Side-chain replacements in a minibinder for a Simiduia anti-anti-sigma factor

The target, an anti-anti-sigma factor from Simiduia, or possibly one domain of it: MSTDHQQDRLIGGGASSRASLGERRTLCISVSGRFGLDAHQAFRDAYQPFLMRARRCEIDLHDCEGIDSAGLAQLLILRDLIGLEQSQFLLKGCSADVCRLLGYANFDRLFTVIPR

The starting design, a helical minibinder of 87 residues: SDELVEELFEILVDMFRIFGGTLSPSSKKDLKEVIRNFFTNREGLKVLRDEAKRDLKAIEKRGKEDYKDDAKKLKKAIKILEKELAK

Here is the predicted structure of the unmutated complex.
Amino acid sequence: MSTDHQQDRLIGGGASSRASLGERRTLCISVSGRFGLDAHQAFRDAYQPFLMRARRCEIDLHDCEGIDSAGLAQLLILRDLIGLEQSQFLLKGCSADVCRLLGYANFDRLFTVIPR
Amino acid sequence: SDELVEELFEILVDMFRIFGGTLSPSSKKDLKEVIRNFFTNREGLKVLRDEAKRDLKAIEKRGKEDYKDDAKKLKKAIKILEKELAK
């Protein structure tokens, strides 16, 4: 029986984030809701236990409803903390709107961006 | 303009405090370059402004006194973005 049913509503409250360390030491983080100003603590808390062991990173943005400058900064901080190159850091499942914003930020230079 | 890019950068760093005061020089350079890239693309600036306006509404709904300083900083950031968009 599963009881993992509701995440917090993210309107005004930020995104929820979940992380795990998978095969080949890939830090996998999923973000749901708005990835922005109120989401930074949850995002850091999710990945912190795996930070020293990660050799790749995949951020699943399939359920991400939007991102602002705080969300962009959190991605840059994580990239710097792990020390990953573009090919080792995937942003995947981005909606058309999120992909466009990442393009404006020139994030495909720093991350591998894979749309939905 | 570089002046507005610097102003927005300083607001974001101060507002979020989430950088823990430990943003590496490399991360600061990348964030500033991201802002500069937005300043070269009007559609990107519009999106950034709209996202900042959503943040402001969310903060004001959660309780003005707890977030009064963050709301003030967001209002200033929005003015900077609108000033650049008016050019």
């Amino acid at each position: 029986m599963s009881t993992d049913h509701q995440q917090d509503r993210l309107i005004g409250g930020g995104a929820s984030s979940r992380a795990s360390l998978g095969e080949r030491r890939t830090l996998c983080i999923s973000v749901s809701g708005r990835f922005g100003l109120d989401a930074h603590q949850a995002f850091r808390d999710a990945y912190q236990p795996f930070l020293m062991r990660a050799r790749r990173c995949e951020i699943d943005l399939h359920d991400c409803e939007g991102i602002d400058s705080a969300g962009l900064a959190q991605l840059l901080i994580l990239r710097d903390l792990i020390g990953l190159e573009q090919s080792q850091f995937l942003l995947k499942g981005c909606s058309a709107d999120v992909c466009r914003l990442l393009g404006y930020a020139n994030f495909d230079r720093l991350f591998t961006v894979i749309p939905r | 303009s570089d002046e507005l890019v610097e102003e927005l950068f300083e607001i974001l760093v101060d507002m979020f405090r989430i950088f823990g005061g430990t943003l590496s020089p490399s991360s600061k350079k990348d964030l500033k370059e991201v802002i500069r890239n937005f300043f070269t693309n009007r559609e990107g600036l519009k999106v950034l402004r709209d996202e900042a306006k959503r943040d402001l509404k969310a903060i004001e709904k959660r309780g003005k006194e707890d977030y009064k300083d963050d709301a003030k900083k967001l209002k200033k950031a929005i003015k900077i973005l609108e000033k650049e968009l008016a050019k």

The site is largely helical. Binder helix 1, the following loop and helix 2 lie against target residues S69 to D80, while helix 2 and the start of helix 3 reach target L101, Y104, A105 and F107. Further along, helix 3 meets the target's charged R34, D38 and D68.

All structures here are computed, as is every judgment that binding rises, falls or holds; nothing is measured. Each variant is built on the incumbent, the best design up to that point, and compared with it.

(1) E51K replaces a glutamate in binder helix 3 that forms a salt bridge and a backbone hydrogen bond with target R34. If this replacement is applied, binding is predicted to fall sharply. The variant cannot be placed reliably on the target, so its contacts are unknown. The likely cause is that lysine removes the ion pair and sets a positive charge beside the arginine. The starting design remains the incumbent.

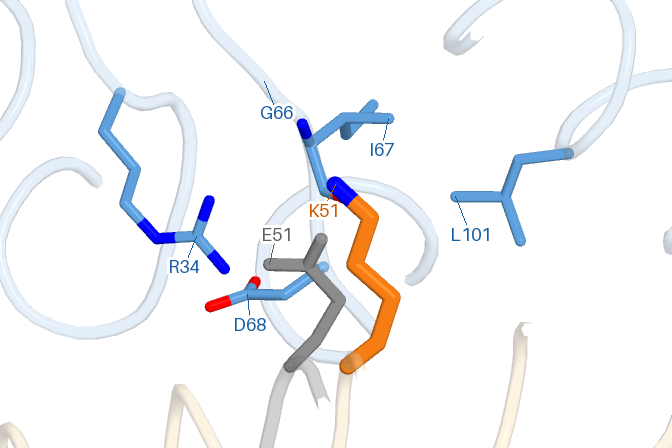
E51K near target R34, D68 and L101, with the old side chain in gray, the new one in orange and target residues in blue. Only one of the repeated predictions is pictured each time, with dashes for its possible hydrogen bonds; the discussion ignores those that don't recur across predictions.

(2) I18V shortens a side chain in binder helix 1 that has no consistent contact with the target. The change seems to do little or nothing to predicted binding. Valine also stays clear of the target, and only small contact differences appear elsewhere. A methyl group outside the interface probably matters little, and the replacement is not kept.

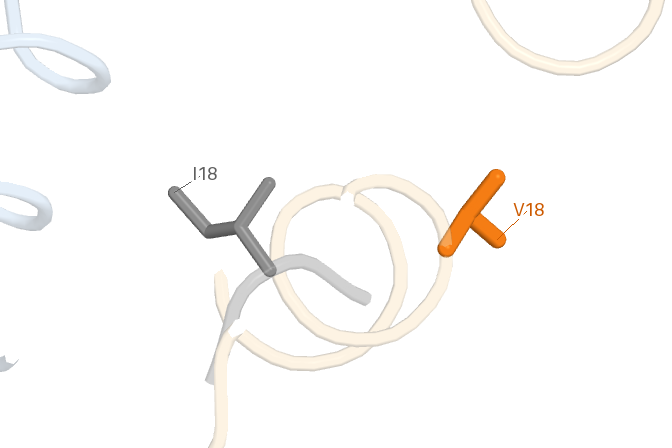
I18V, with the old binder laid onto the new pose and no target residue near enough to draw.

(3) N37S and E51R are made together. Binder N37, in helix 2, hydrogen-bonds to the backbone of target A105, and binder E51 pairs with target R34. Following these replacements, the complex is predicted to be far less stable, and no trustworthy pose emerges. Arginine repeats the charge reversal of variant 1, which could account for the loss alone. Serine may also be too short to reach the target backbone, but its share cannot be separated. Both are discarded.

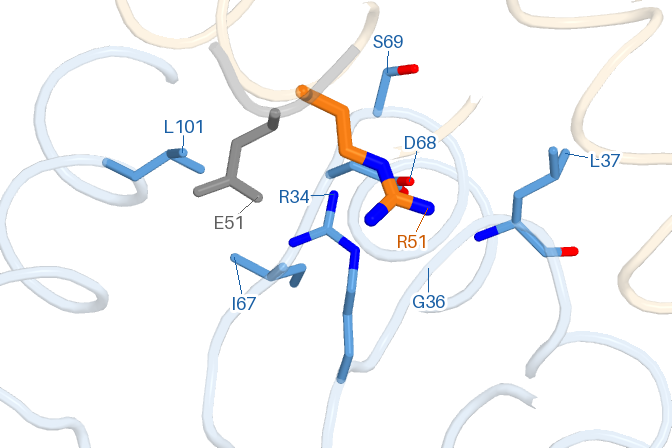
E51R near target R34, D68 and S69, with the variant laid onto the earlier design's pose.

(4) S27T adds a methyl group to a serine in binder helix 2 that only grazes target L76, I77 and D80. Applied to this binder, it yields a tighter predicted binder of the target. T27 packs against L76 and I77 and hydrogen-bonds to D80. Threonine appears to suit this mixed surface, offering a methyl to the two aliphatic residues and a hydroxyl to the carboxylate. The variant becomes the incumbent.

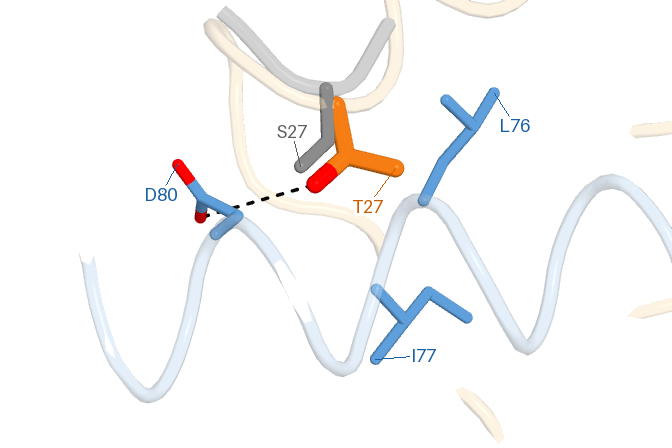
S27T beside target L76, I77 and D80.

(5) L31F lies one turn further along binder helix 2, where leucine rests on target L76. If phenylalanine is put here, binding is expected to go up. F31 keeps the contact with L76 and extends to target A73. Elsewhere, binder E51 comes against target D68, and binder L12 eases away from target S69. The small side chain of A73 plausibly leaves room for a ring, allowing more nonpolar surface to be buried. L31F is carried forward.

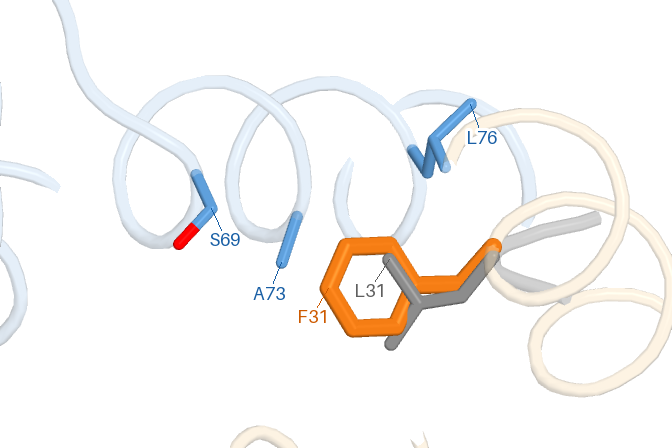
L31F beside target S69, A73 and L76.

(6) V34A and V47L shrink one binder valine and enlarge another. V34, in helix 2, packs against target A105 and F107, and V47, in helix 3, against target L101. The pair seems to help predicted binding. A34 retains only a light touch on its neighbors, whereas L47 spans target R100, L101 and Y104, and binder N37 adds a contact with target N106. The longer reach of leucine may contribute, and alanine may let helix 2 settle differently, but neither is tested alone. Both enter the incumbent.

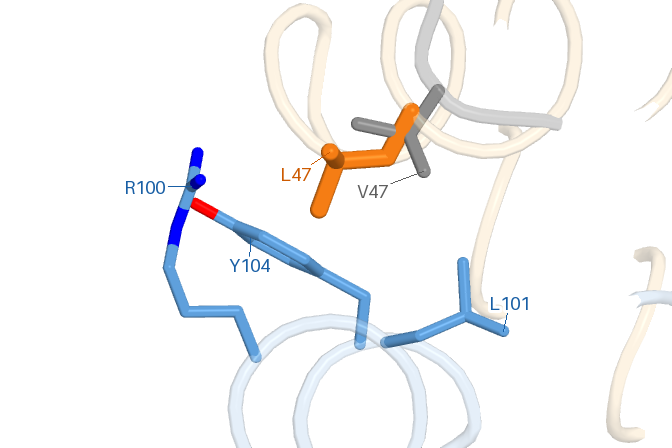
V47L beside target R100, L101 and Y104.

(7) F19L, F38M and R62K alter three separate parts of the binder. F19, in helix 1, lies against target H40; F38, in helix 2, contacts target L72, L101, Y104 and A105; and R62, in helix 3, forms a salt bridge with target D38. Following the three replacements, the modelled complex is less stable. L19 keeps H40 and adds target Q74 and I77, but M38 no longer reaches L72, K62 has no lasting partner, and binder E51 loses its backbone hydrogen bond to target R34. Poorer filling of the hydrophobic patch and the missing salt bridge are both plausible causes. The incumbent stands.

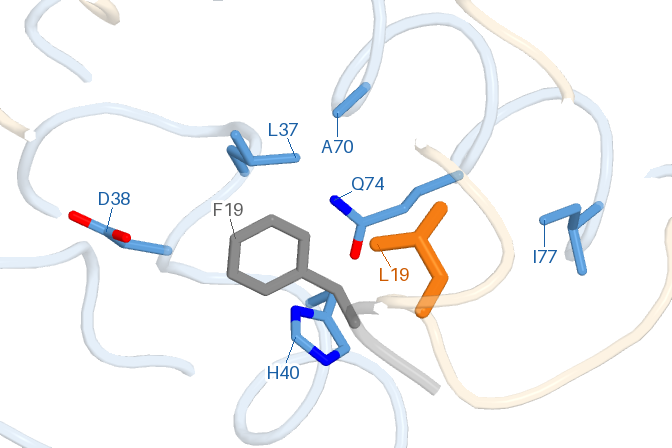
F19L beside target L37, H40, Q74 and I77.

(8) E51Y puts a neutral aromatic residue in place of the binder glutamate that pairs with target R34 and lies against target D68. The replacement yields a much looser binder in the prediction. Y51 packs against target G66, I67, D68 and L101, but both bonds to R34 are gone, as is the hydrogen bond from binder N37 to target A105. Since tyrosine fares badly without being positive, the common factor with variants 1 and 3 is probably loss of the carboxylate. E51 stays.

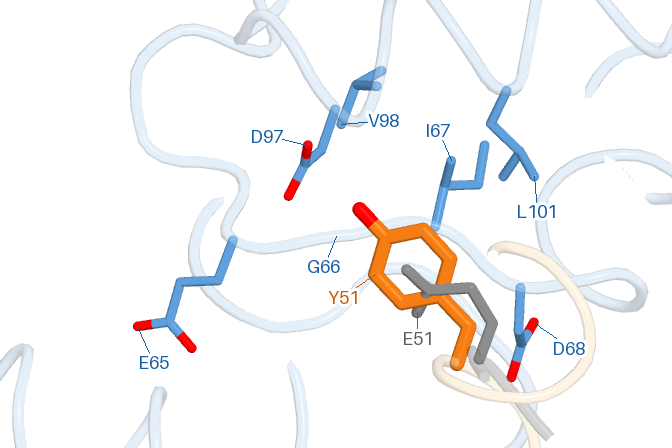
E51Y among target G66, I67, D68 and L101.

(9) D66E lengthens an acidic side chain in binder helix 4 that makes no regular contact with the target. If it is applied, predicted binding stays roughly flat. E66 finds no partner either, as might be expected when charge is conserved away from the interface. The incumbent is unchanged.

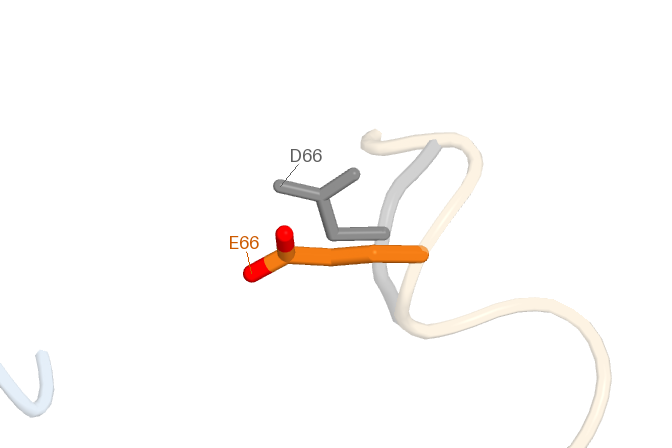
D66E, with no target residue close enough to be shown.

(10) L23M and R54N are combined. Binder L23, in the loop after helix 1, packs against target I77, and binder R54, in helix 3, lies against the like-charged target R34. Together they seem to make little difference to computed binding. M23 holds the I77 contact, N54 scarcely reaches R34, and binder E51 adds a contact with target I67. Any relief from repulsion may be offset by lost packing, or both effects may be small. This variant is not adopted.

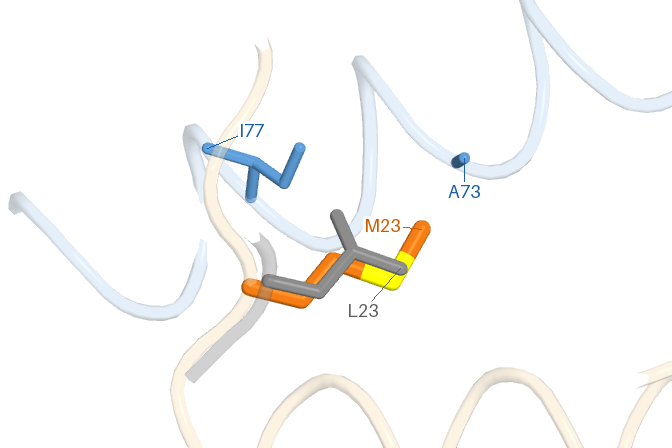
L23M beside target A73 and I77.

(11) L12R and E43Q change the charge at two binder positions. L12, in helix 1, now only brushes target S69, and E43, in helix 3, packs against target Y104. Following these replacements, the complex is expected to be less stable. R12 hydrogen-bonds to S69 and Q43 stays on Y104, but the pose shifts. Binder F16 moves from target S69 toward Q74 and I77, binder F19 leaves target H40, and binder T27 leaves target I77. The new bond apparently does not repay the disturbed packing, although neither replacement can be singled out. Both are dropped.

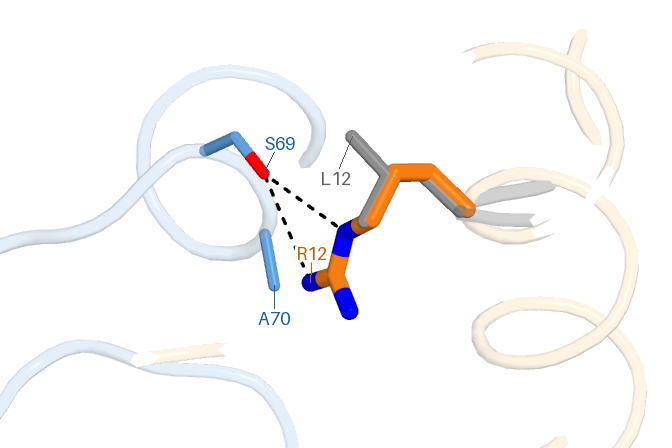
L12R beside target S69 and A70.

(12) E65P introduces proline into binder helix 4, at a position with no persistent target contact. It yields a binder predicted to be about equivalent to the incumbent. P65 likewise stays off the target. Proline often disrupts helices, but may be tolerated here because it sits near the start of one. It is not retained.

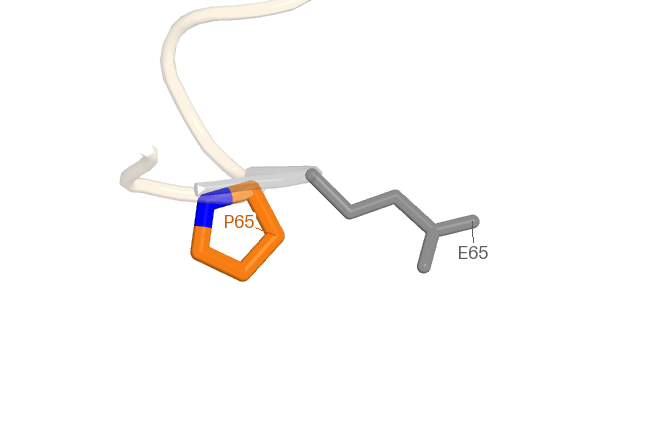
E65P, with no target residue within drawing range.

(13) G20Y and N37Y introduce two tyrosines. Binder G20, in helix 1, just reaches target R44, while binder N37 hydrogen-bonds to the backbone of target A105 and packs against A105 and N106. If both are applied, binding is predicted to drop steeply. Y20 packs against target H40, Q74 and I77 and hydrogen-bonds to Q74. Y37 lies across target Y104, A105 and N106 without the backbone bond. That missing bond may outweigh the added contacts, though crowding by either ring is also possible. The incumbent is kept.

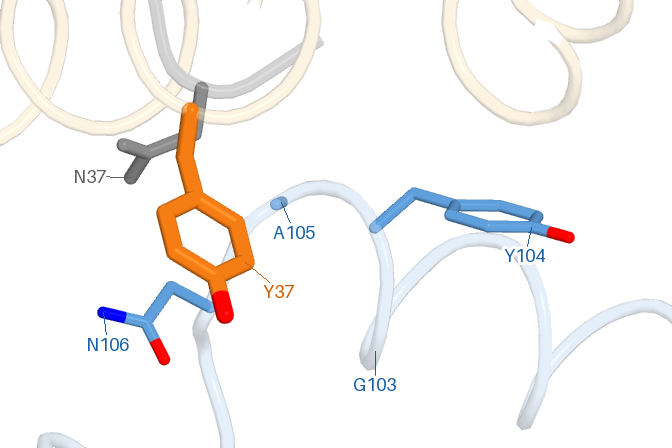
N37Y near target Y104, A105 and N106.

(14) N37T, made alone, replaces the same binder asparagine, which links to the target A105 backbone, with a shorter polar residue. The change seems to hurt predicted binding severely. T37 hydrogen-bonds to target N106 instead and loses its hold on A105. A hydroxyl on a short, branched side chain probably cannot reproduce the reach and geometry of the amide. The replacement is rejected.

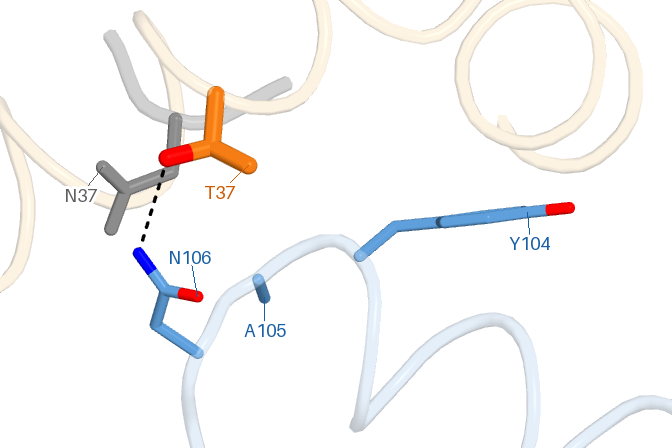
N37T near target Y104, A105 and N106.

(15) N37L gives this binder position, set against target A105 and N106, a nonpolar side chain of similar shape to asparagine. Following the replacement, the computed complex is less stable, though the loss is smaller than with threonine. Leucine packs against N106 only and cannot hydrogen-bond through its side chain. Neither it, threonine nor tyrosine preserves the bond to the A105 backbone, which suggests that this specific interaction is what matters. Binder N37 stays.

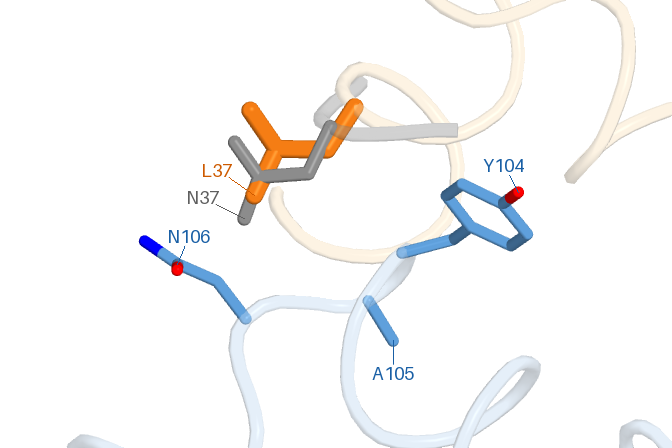
N37L near target Y104, A105 and N106.

(16) G20L, L23M and I35L are applied together. Binder G20 has only a marginal contact with target R44, L23 rests on target I77, and I35, in helix 2, has no stable target contact. The combination yields a tighter binder in the model. L20 packs against target L37, H40, Q74 and I77, M23 keeps I77, and L35 remains off the interface, while binder L47 loses its contact with target L101. Filling the space beside the glycine is a reasonable explanation, particularly as L23M appeared in the neutral variant 10, but G20L is not tested alone. All three are carried forward.

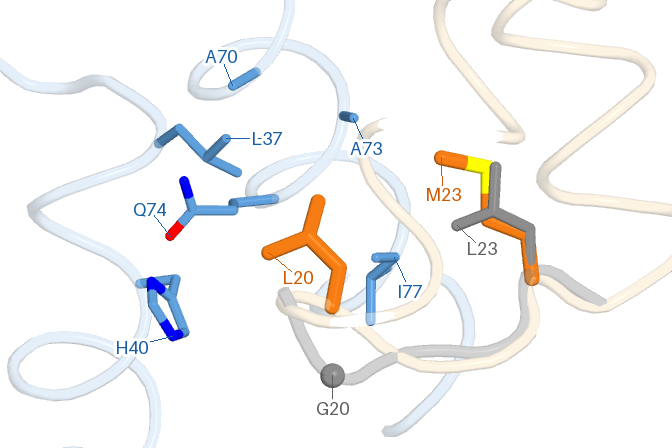
G20L and L23M near target L37, H40, Q74 and I77, with the old binder laid onto the new pose.

(17) L48N and D55G both lie in binder helix 3. L48 lightly touches target S69, and D55 forms a salt bridge with target R34 while lying against the like-charged target D68. If the two are applied, binding is expected to fall greatly. N48 hydrogen-bonds to both the side chain and the backbone of S69, but G55 gives up the salt bridge and merely grazes target I11. The pose shifts, and binder F16, F19 and L20 lose their contacts with target S69, L37 and Q74, respectively. The lost ion pair, a helix loosened by glycine and the loss of a hydrophobic leucine could each contribute. Neither replacement is kept.

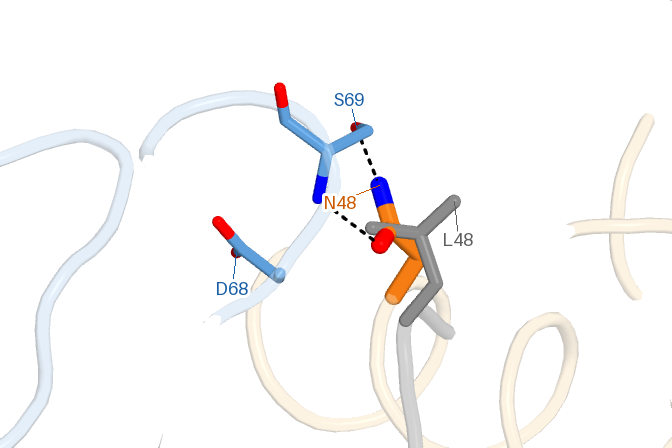
L48N beside target D68 and S69, with the old binder laid onto the new pose.

The best design overall is variant 16, which carries G20L, L23M, S27T, L31F, V34A, I35L and V47L. It is predicted to bind far better than the starting design, and its interface is modelled with confidence.

Its sequence: SDELVEELFEILVDMFRIFLGTMSPSTKKDFKEALRNFFTNREGLKLLRDEAKRDLKAIEKRGKEDYKDDAKKLKKAIKILEKELAK

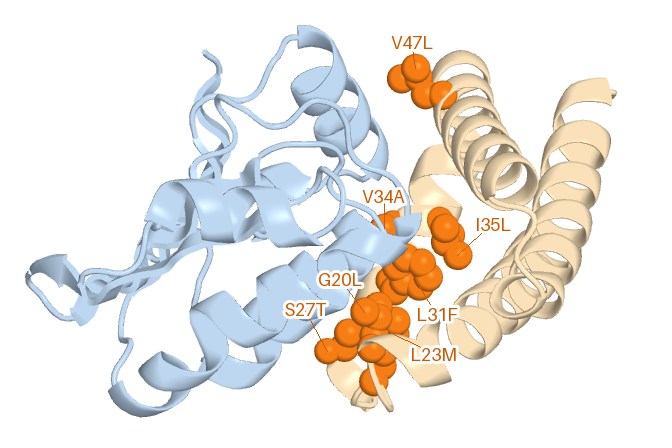
The final complex, with the target in pale blue, the binder in pale orange and side chains that differ from the start as orange spheres.

The predictions favor a binder that covers the target helix from S69 to D80, and the neighboring L37 and H40, with well-fitted nonpolar side chains. Binder F16, F19, L20, M23, T27 and F31 provide this cover, with polar links from binder S24 to target D80 and binder D30 to target R79. The clearest gains are threonine at 27 and phenylalanine at 31, each tested alone. Leucines at 20 and 47 are supported only in combination with other replacements. Binder F38 fills a second patch formed by target L72, L101, Y104 and A105, with L47 alongside on target R100 and Y104.

The predictions also favor two specific polar anchors: asparagine at binder position 37 for the target A105 backbone, and glutamate at binder position 51 for target R34. The salt bridges from binder D55 to target R34 and binder R62 to target D38 appear worth keeping, on less direct evidence. The changes to avoid are a positive or aromatic residue at 51, a substitute for the amide at 37, and new hydrogen bonds to target S69 that come at the cost of the existing pose. The replacements tried at binder positions 18, 65 and 66, away from the interface, offer no predicted gain.